# Side-chain changes in a minibinder against a deazaflavin-dependent oxidoreductase

The starting design was a 75-residue minibinder with three helices and many acidic side chains, and it had no well-defined position on its target. That target was a nitroreductase family deazaflavin-dependent oxidoreductase from Pseudonocardiaceae.

Target sequence: MADRYSDPDMGSWNAKITAEFRAGHGKVGGVFADVPLLLLTTVGARSGREFTTPLGYLPDGDRRIIFATNGGQARNPAWYHNLLAQPQVRIEVGTGTQIEEYVCTATVLTGAERDAFWNEQESRAPVFAEYKSKTDRLIPVIALA

Starting design: DLFEMMLKLIALFEAEEDEEFEELLEELDAKVKEAVAEVDEGDDDSLQEEQVYIDELAMIEWLREEHAKQMAARQ

Structure prediction before any mutation:
């Protein structure tokens, strides 16, 4: 059985949102009612285990853009390191009536393209400026296709 | 537990219970930061445990910003 989240306590915030996402066909109500969310599943770079994380994303035609903000922490999130080691990742997205699952290739965006998506996301979600201000790292921007 | 505190925080936000929200938010933020500081480093399980808490800190900050916007709109 694929283990999408290995903590048996299941008391984590991510585990709760993941369960609600799946039960609601991609919709998570309340504070997230207007936030596009996906579930990203990556393979642990050392363990080979699967880890699933709900993420906000920016739609871009056939691609979905995600941001490795990690709350502004100095290190990139674990899932970023996982997708560098194995760029074929699985996503779950809602269609409004069901969940669709895709295997995507994750591509780290660079240069002017990266900056354009960052600026777009920052303009839509000002908390991204706060995340940027907390760290010297260039926050990775990833296209999922 | 931290998970149940997060659920209560969201409920307080939706109920517009501003003082209780602010008090719980600061308590939860401090507890999650303490939990991050106590995680052992060096393997995938420890990194993933830390990542769960870091994701919770990011959510707390997102809620703080949303609450500030909501309060400003009610001024």
């Amino acid at each position: 059985m694929a283990d999408r989240y290995s903590d048996p306590d299941m008391g984590s915030w991510n585990a709760k949102i993941t369960a609600e996402f799946r039960a609601g066909h991609g919709k998570v109500g309340g504070v997230f009612a207007d936030v596009p969310l996906l579930l990203l599943t990556t393979v642990g770079a050392r363990s080979g285990r699967e880890f699933t994380t709900p993420l906000g994303y920016l739609p871009d035609g056939d691609r979905r853009i995600i941001f490795a903000t990690n709350g502004g922490q100095a290190r990139n999130p674990a899932w970023y390191h996982n997708l560098l080691a194995q760029p074929q990742v699985r996503i779950e997205v809602g269609t409004g009536t069901q969940i669709e699952e895709y295997v995507c290739t994750a591509t780290v965006l660079t240069g002017a393209e990266r900056d354009a998506f960052w600026n777009e996301q920052e303009s839509r979600a000002p908390v991204f400026a706060e995340y940027k201000s907390k760290t010297d790292r260039l926050i990775p921007v990833i296209a999922l296709a | 537990d931290l998970f149940e505190m997060m659920l209560k925080l969201i409920a307080l936000f939706e109920a517009e219970e501003d003082e209780e929200f602010e008090e719980l938010l600061e308590e939860l933020d401090a507890k999650v930061k303490e939990a991050v500081a106590e995680v052992d480093e060096g393997d995938d399980d420890s990194l993933q445990e830390e990542q769960v808490y870091i994701d919770e800190l990011a959510m707390i900050e997102w809620l703080r910003e949303e609450h500030a916007k909501q309060m400003a709109a009610r001024q």

All structures and outcomes here were computed predictions, and none was tested by experiment. Each trial changed the best binder so far, called the parent, and was judged against it.

## Trial 1: Ile10Arg/Gln48His

Ile10 in the binder's first helix became a positively charged arginine, and Gln48 in the third became histidine. With the parent's placement uncertain, neither had identifiable partners. The pair appeared inconsequential for predicted binding, and the parent was kept. The variant was no more clearly placed, so the two changes could not be assessed separately.

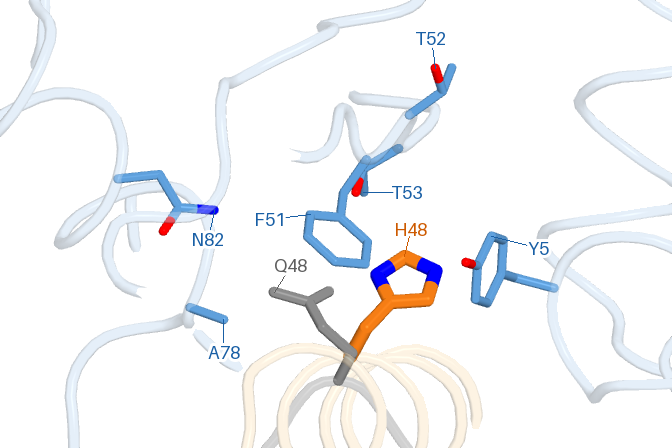
Gln48His near target Phe51, Thr52 and Thr53, with the old side chain in gray, the new one in orange and target residues in blue. Each close-up shows one of several predicted models, with close polar atoms joined by dashes; some don't hold up in repeat predictions, and the text doesn't count them.

## Trial 2: Glu50Asp/Ile54Lys

In the third helix, Glu50 was shortened by one carbon and hydrophobic Ile54 became a charged lysine. Neither had assignable contacts. The double substitution reduced predicted affinity for the target. No reliable pose emerged to show whether the shorter acid, the added charge or both were responsible.

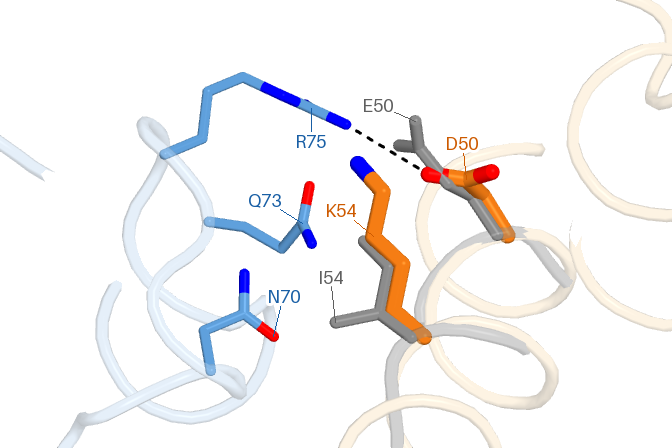
Glu50Asp/Ile54Lys with target Asn70, Gln73 and Arg75.

## Trial 3: Glu14Met

Glu14, a first-helix acid with no established partner, became a flexible, nonpolar methionine. Against the parent, the computed binding outcome was a wash. Met14 grazed target Gly30 and Val31, probably too lightly to bury useful surface, and was not carried forward.

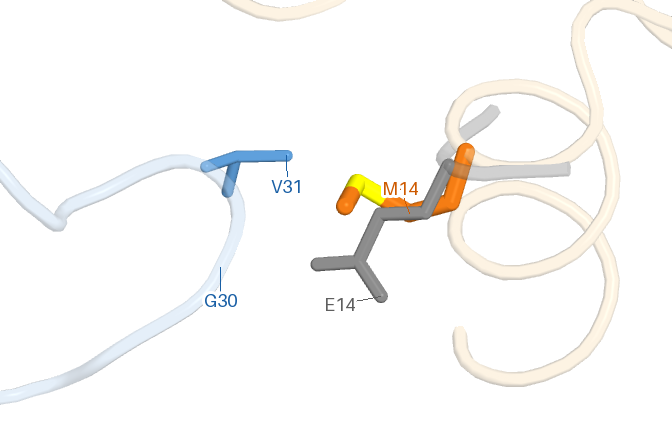
Glu14Met with target Gly30 and Val31.

## Trial 4: Glu56Ser

Glu56 in the third helix, its contacts undetermined, was cut back to a small, polar serine. In a word, the prediction was worse. The variant had no dependable placement to explain this, although serine's short reach and weaker preference for helices were both possible causes.

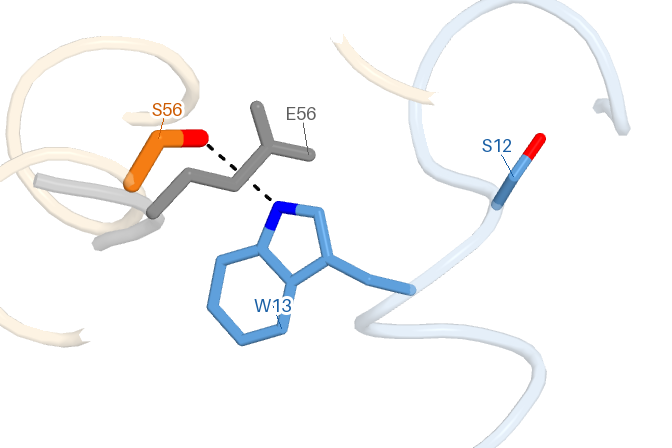
Glu56Ser with target Ser12 and Trp13.

## Trial 5: Ala58Gly/Leu63Gln

Two nonpolar third-helix residues without known partners were changed: Ala58 lost its methyl group and Leu63 became a polar amide. Together the changes appeared detrimental to modelled binding. The pose remained unresolved. Glycine tends to loosen helices, and replacing leucine can weaken hydrophobic packing, so either might have contributed.

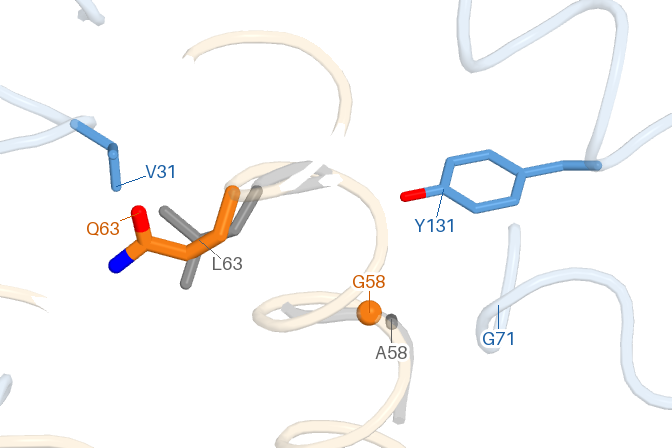
Ala58Gly/Leu63Gln with target Val31, Gly71 and Tyr131.

## Trial 6: Glu56Arg

The charge at binder position 56 was reversed, still on a parent with no defined interface. The Glu56Arg substitution lowered the expected affinity. A long, positive side chain may have suited this position poorly, but there were no trustworthy contacts to confirm it.

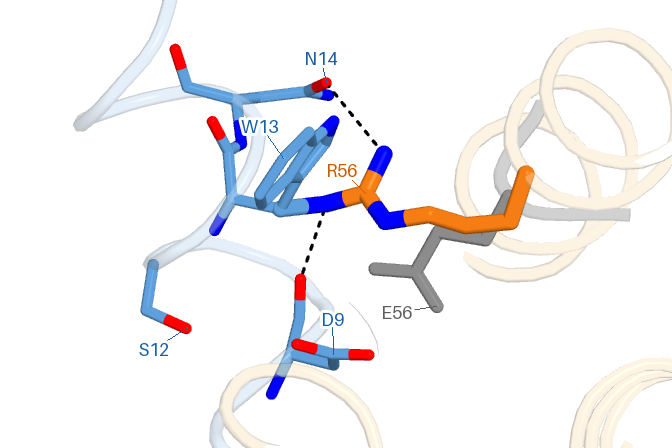
Glu56Arg with target Asp9, Ser12, Trp13 and Asn14.

## Trial 7: Gln48Trp

Gln48 in the third helix, still without assigned partners, was replaced by a bulky tryptophan. Relative to the parent, predicted binding showed neither gain nor loss. The binder's position stayed uncertain, suggesting that extra aromatic surface here was not enough to anchor it.

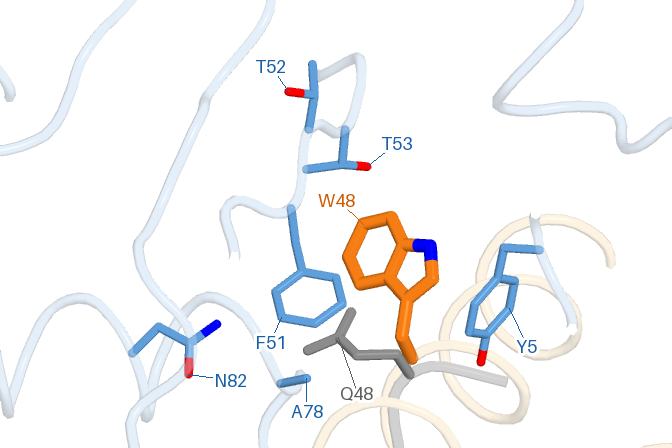
Gln48Trp with target Tyr5, Phe51, Thr53 and Ala78.

## Trial 8: Glu56Val

Binder Glu56, whose surroundings remained undefined, became a compact, branched valine. The computed result was best summed up as neutral. Val56 rested against target Trp13. That nonpolar contact may have made up for losing glutamate in a way that serine and arginine had not, but it gave no advantage, and Glu56 stayed.

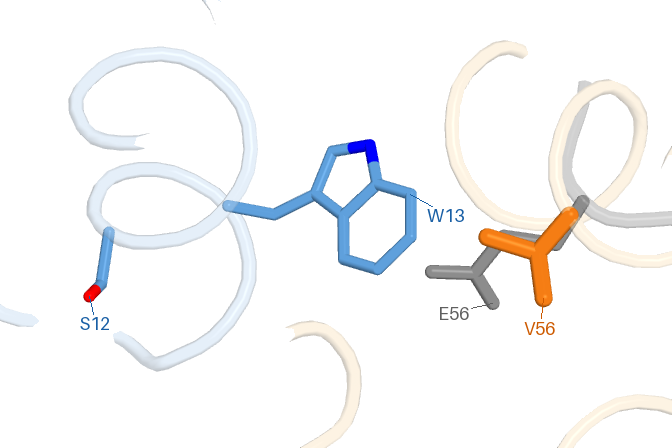
Glu56Val with target Ser12 and Trp13.

## Trial 9: Gly42Glu

Gly42, in the loop between the binder's second and third helices, had no known target contact and was changed to glutamate. This appeared to make little difference to predicted binding. The variant also lacked a settled pose, so the loop seemed to tolerate an added charge without benefiting from it. The starting design remained the parent.

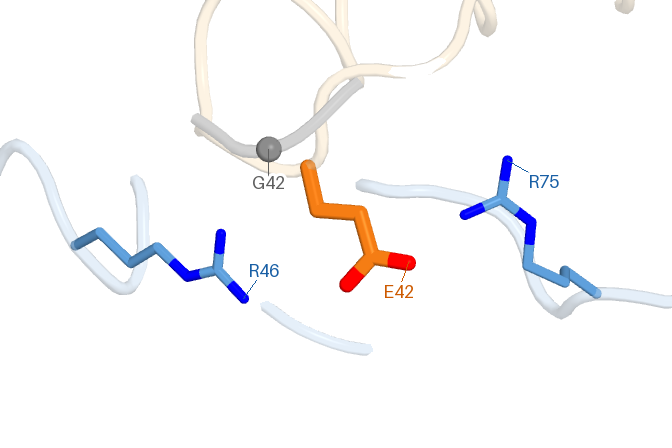
Gly42Glu with target Arg46 and Arg75.

## Trial 10: Met59Glu

Met59 in the third helix, with no contacts that could be assigned, became glutamate, which has a similar length but ends in a carboxylate. The substitution greatly enhanced predicted affinity, and the variant became the parent.

The binder now took a defined position. Glu59 lay against target Trp13 and formed a hydrogen bond to the backbone of target Val31. Glutamate's methylene groups can cover an aromatic ring while its tip accepts a hydrogen bond from a backbone NH. Methionine does the latter poorly, so this directional bond plausibly helped fix the helix in place.

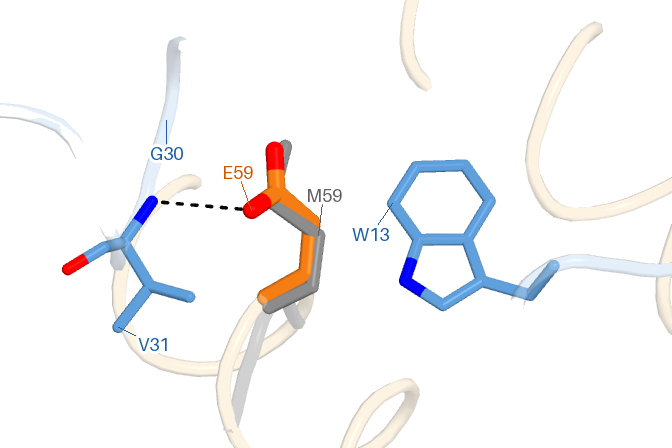
Met59Glu with target Trp13, Gly30 and Val31, the earlier binder superimposed on the variant's pose.

## Trial 11: Glu59Lys

Binder Glu59, which touched target Trp13 and bonded to the Val31 backbone, was changed to lysine. Compared with the new parent, the modelled binding outcome was a large loss. The binder could no longer be placed reliably. Lysine has a nonpolar stem too, but its positive tip cannot accept a hydrogen bond, which pointed to the carboxylate as the important feature.

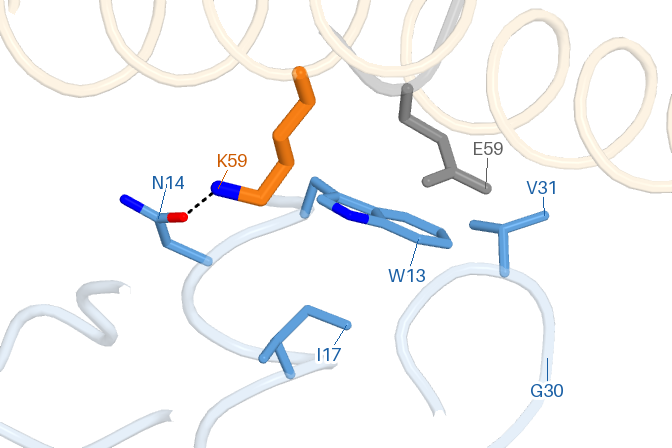
Glu59Lys with target Trp13, Asn14, Ile17 and Val31.

## Trial 12: Glu49Lys

Glu49 in the third helix, which leaned on target Tyr5, also had its charge reversed. The one-word verdict on predicted binding was neutral. Lys49 found no consistent partner, and binder Phe3 lost its contact with target Met10. Both lost contacts were probably peripheral. The parent kept Glu49.

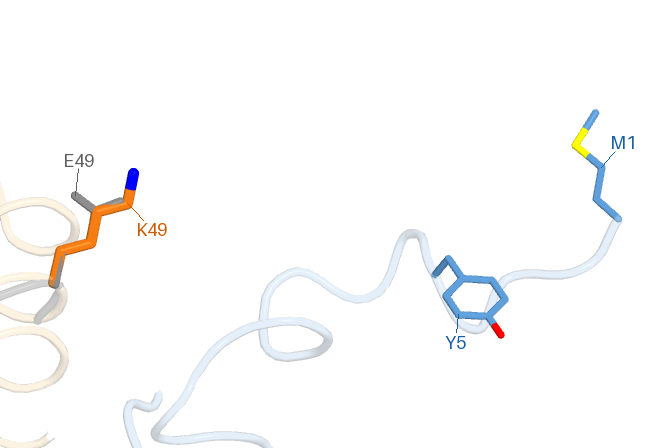
Glu49Lys with target Met1 and Tyr5.

## Trial 13: Glu59Phe

An aromatic ring replaced binder Glu59, the residue spanning target Trp13 and the Val31 backbone. The change appeared strongly detrimental to computed binding.

Phe59 nestled among target Trp13, Val31 and Phe32, but the backbone hydrogen bond was gone and the binder shifted. Binder Gln51 gained hydrogen bonds to target Asn70 and the Ala78 backbone, along with a contact to Pro77. Meanwhile binder Gln48 and Glu50 lost their bonds to target Thr53 and Asn70, respectively, and binder Val36 left target Gln73. Taken with methionine and lysine, this suggested that nonpolar packing at position 59 could not replace a well-placed acceptor.

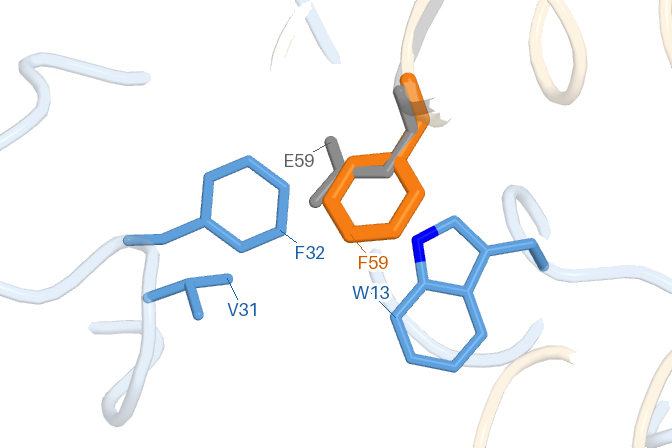
Glu59Phe with target Trp13, Val31 and Phe32, the earlier binder superimposed on the variant's pose.

## Trial 14: Glu50Thr

Glu50 in the third helix was changed to threonine. In the parent it hydrogen-bonded to target Asn70 and lay along target Arg75, forming a salt bridge. The substitution sharply reduced predicted affinity, and the binder lost its defined placement. Short, uncharged threonine presumably could not serve both partners, and its branching may also have strained the helix.

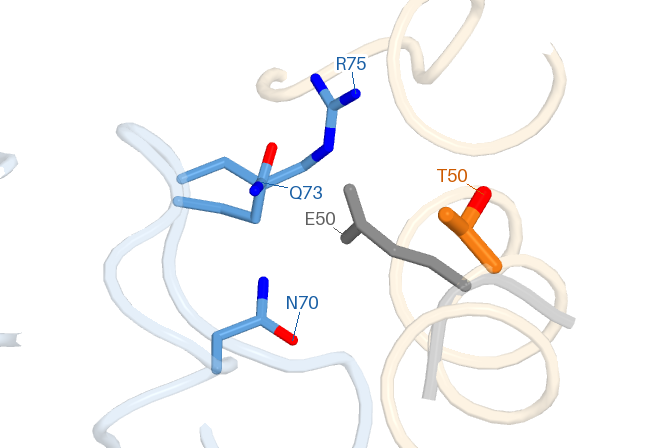
Glu50Thr with target Asn70, Gln73 and Arg75, the variant superimposed on the parent's pose.

## Trial 15: Asp55Asn

Asp55, midway along the third helix, only brushed target Trp13, Phe32 and Pro54. It became asparagine, nearly the same shape but uncharged. With the parent as the reference, the predicted binding outcome was a gain, and Asn55 was carried forward alongside Glu59.

Asn55 hydrogen-bonded to target Asn14 and packed against both Asn14 and Phe32. One turn away, binder Gln51 gained a bond from its backbone to target Asn14, another hydrogen bond to target Asn70 and a contact with Pro77. Binder Ile54 lost contact with target Gln73. An amide can donate as well as accept hydrogen bonds and costs less to bury than a carboxylate, which probably let the helix settle against this partly nonpolar patch.

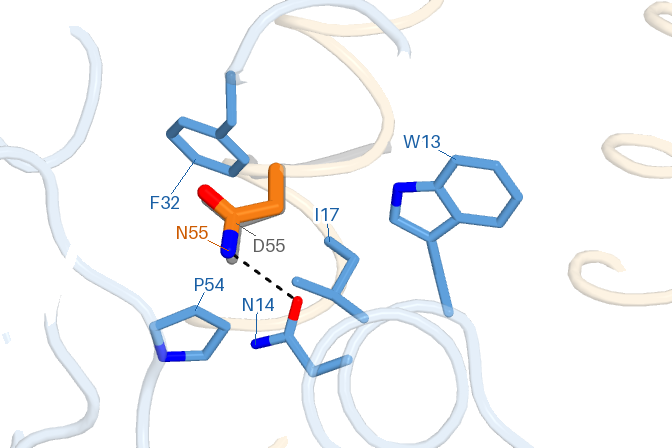
Asp55Asn with target Trp13, Asn14, Phe32 and Pro54.

## Trial 16: Ile10Phe

Ile10 in the first helix, which sat against target Trp13, was enlarged to phenylalanine. Put briefly, modelled binding was worse. Phe10 still met Trp13, while binder Gln51 added a hydrogen bond to target Trp79 and binder Glu59 added packing against target Val31. These contacts did not explain the decline, though the rigid ring may have fitted less comfortably than isoleucine.

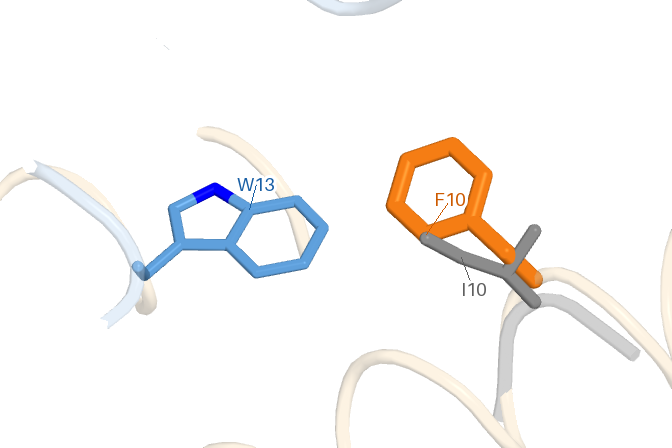
Ile10Phe with target Trp13.

## Trial 17: Asp45Glu/Glu50Gln

Two third-helix acids were changed together. Asp45, salt-bridged to target Arg49, was lengthened, and Glu50, the partner of target Asn70 and Arg75, became a neutral amide. The pair appeared highly detrimental to predicted binding.

Glu45 kept its salt bridge, but Gln50 only skimmed target Asn70 and Gln73, without the former hydrogen bond or ion pair. Binder Val39 came away from target Arg75, and binder Gln51 lost its backbone bond to target Asn14 and its packing against Thr53. The missing charge at position 50 was the likelier cause, consistent with Glu50Thr, although a contribution from Asp45Glu could not be excluded.

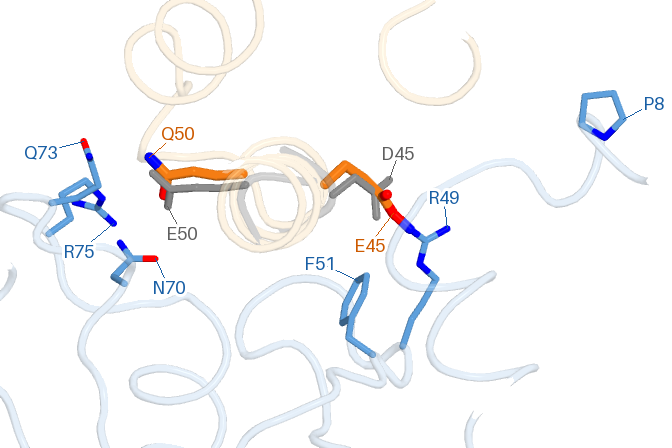
Asp45Glu/Glu50Gln with target Arg49, Asn70, Gln73 and Arg75.

## Trial 18: Val36Met

Val36 in the second helix, in contact with target Gln73, became the longer methionine. The substitution was neutral with respect to computed affinity and was not kept. Met36 touched the same glutamine and nothing new, so its extra length apparently went unused.

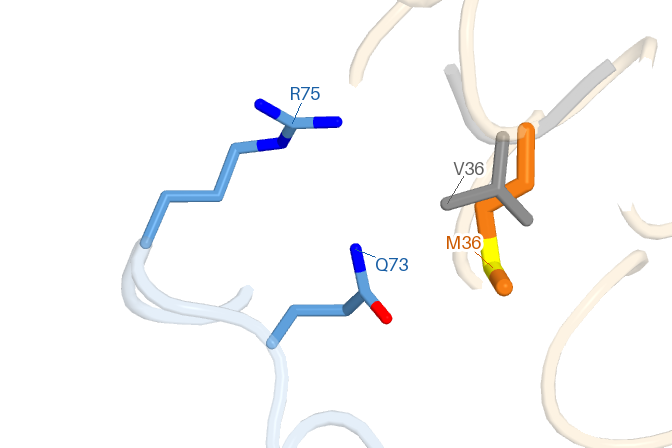
Val36Met with target Gln73 and Arg75.

## Trial 19: Phe3Leu/Trp62Tyr

Two aromatic binder residues were made smaller. Phe3 in the first helix had covered target Gly11, Ser12, Trp13 and Lys16, while Trp62 in the third had rested on the target loop at Gly30 and Val31. Set against the parent, the expected binding outcome was a gain, and both changes were kept.

Leu3 touched only target Ser12 and Trp13, and Tyr62 retained both loop contacts. The smaller side chains may have fitted with less crowding, but the contacts offered no clear explanation, and neither change was tested alone.

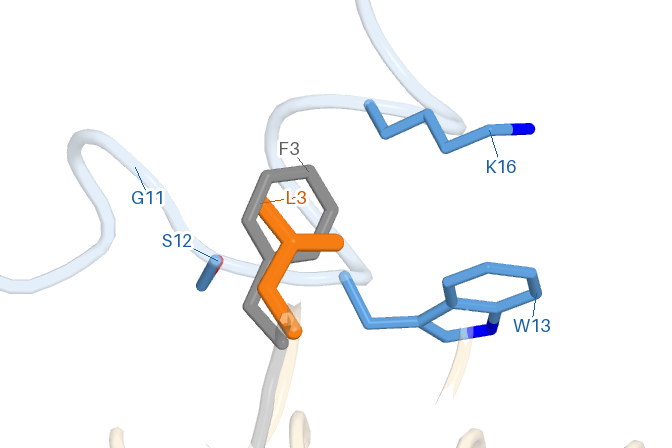
Phe3Leu with target Gly11, Ser12, Trp13 and Lys16.

## The final design: Phe3Leu/Asp55Asn/Met59Glu/Trp62Tyr

The variant from trial 19 was the best overall. It ranked far above the starting design in predicted binding, and its interface was modelled with confidence.

Final design: DLLEMMLKLIALFEAEEDEEFEELLEELDAKVKEAVAEVDEGDDDSLQEEQVYINELAEIEYLREEHAKQMAARQ

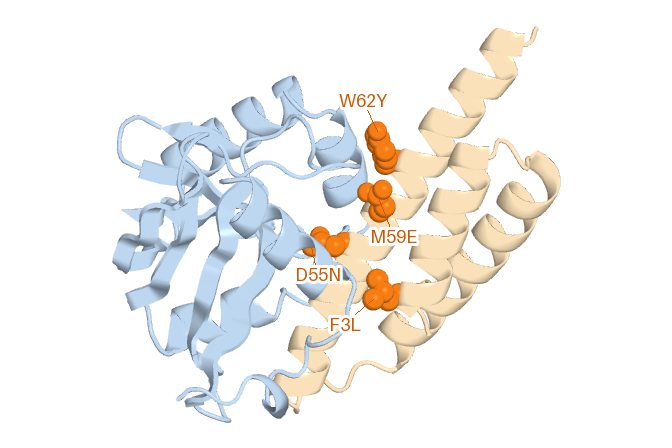
The whole final complex, with the target in pale blue, the binder in pale orange and the side chains that differ from the start as orange spheres.

## What this target wants from a binder

The predictions favored a binder whose third helix presented specific polar groups along the target. Position 59 called for glutamate, lying on target Trp13 and bonding to the Val31 backbone; methionine, lysine and phenylalanine all did far worse. Position 50 also favored glutamate, with the reach and charge to engage target Asn70 and Arg75. Every variant that replaced it fell behind, though only threonine was tried alone. Between them, position 55 favored a neutral amide over an acid beside target Asn14 and Phe32.

Around target Trp13, the best design used aliphatic side chains from the first helix, namely Leu3, Met6 and Ile10, with Glu56 joining from the third. Binder Ala58 and Tyr62 covered target Val31, and Leu3 and Tyr62 were supported only as a pair. At the other end of the modelled interface, binder Glu41, Asp44 and Asp45 paired with target Arg75, Arg46 and Arg49, respectively. Asp44 also bonded to the target backbone from Ala45 to Ser47, although no trial tested removing these charges.

The predictions argued against giving up the glutamate at binder position 50 or 59, against serine or arginine at 56, against phenylalanine at 10 and against the Ala58Gly/Leu63Gln pair. The changes tried at positions 36 and 49 were tolerated. Overall, they favored well-matched hydrogen bonds and charges, surrounded by moderately sized nonpolar side chains, over added bulk.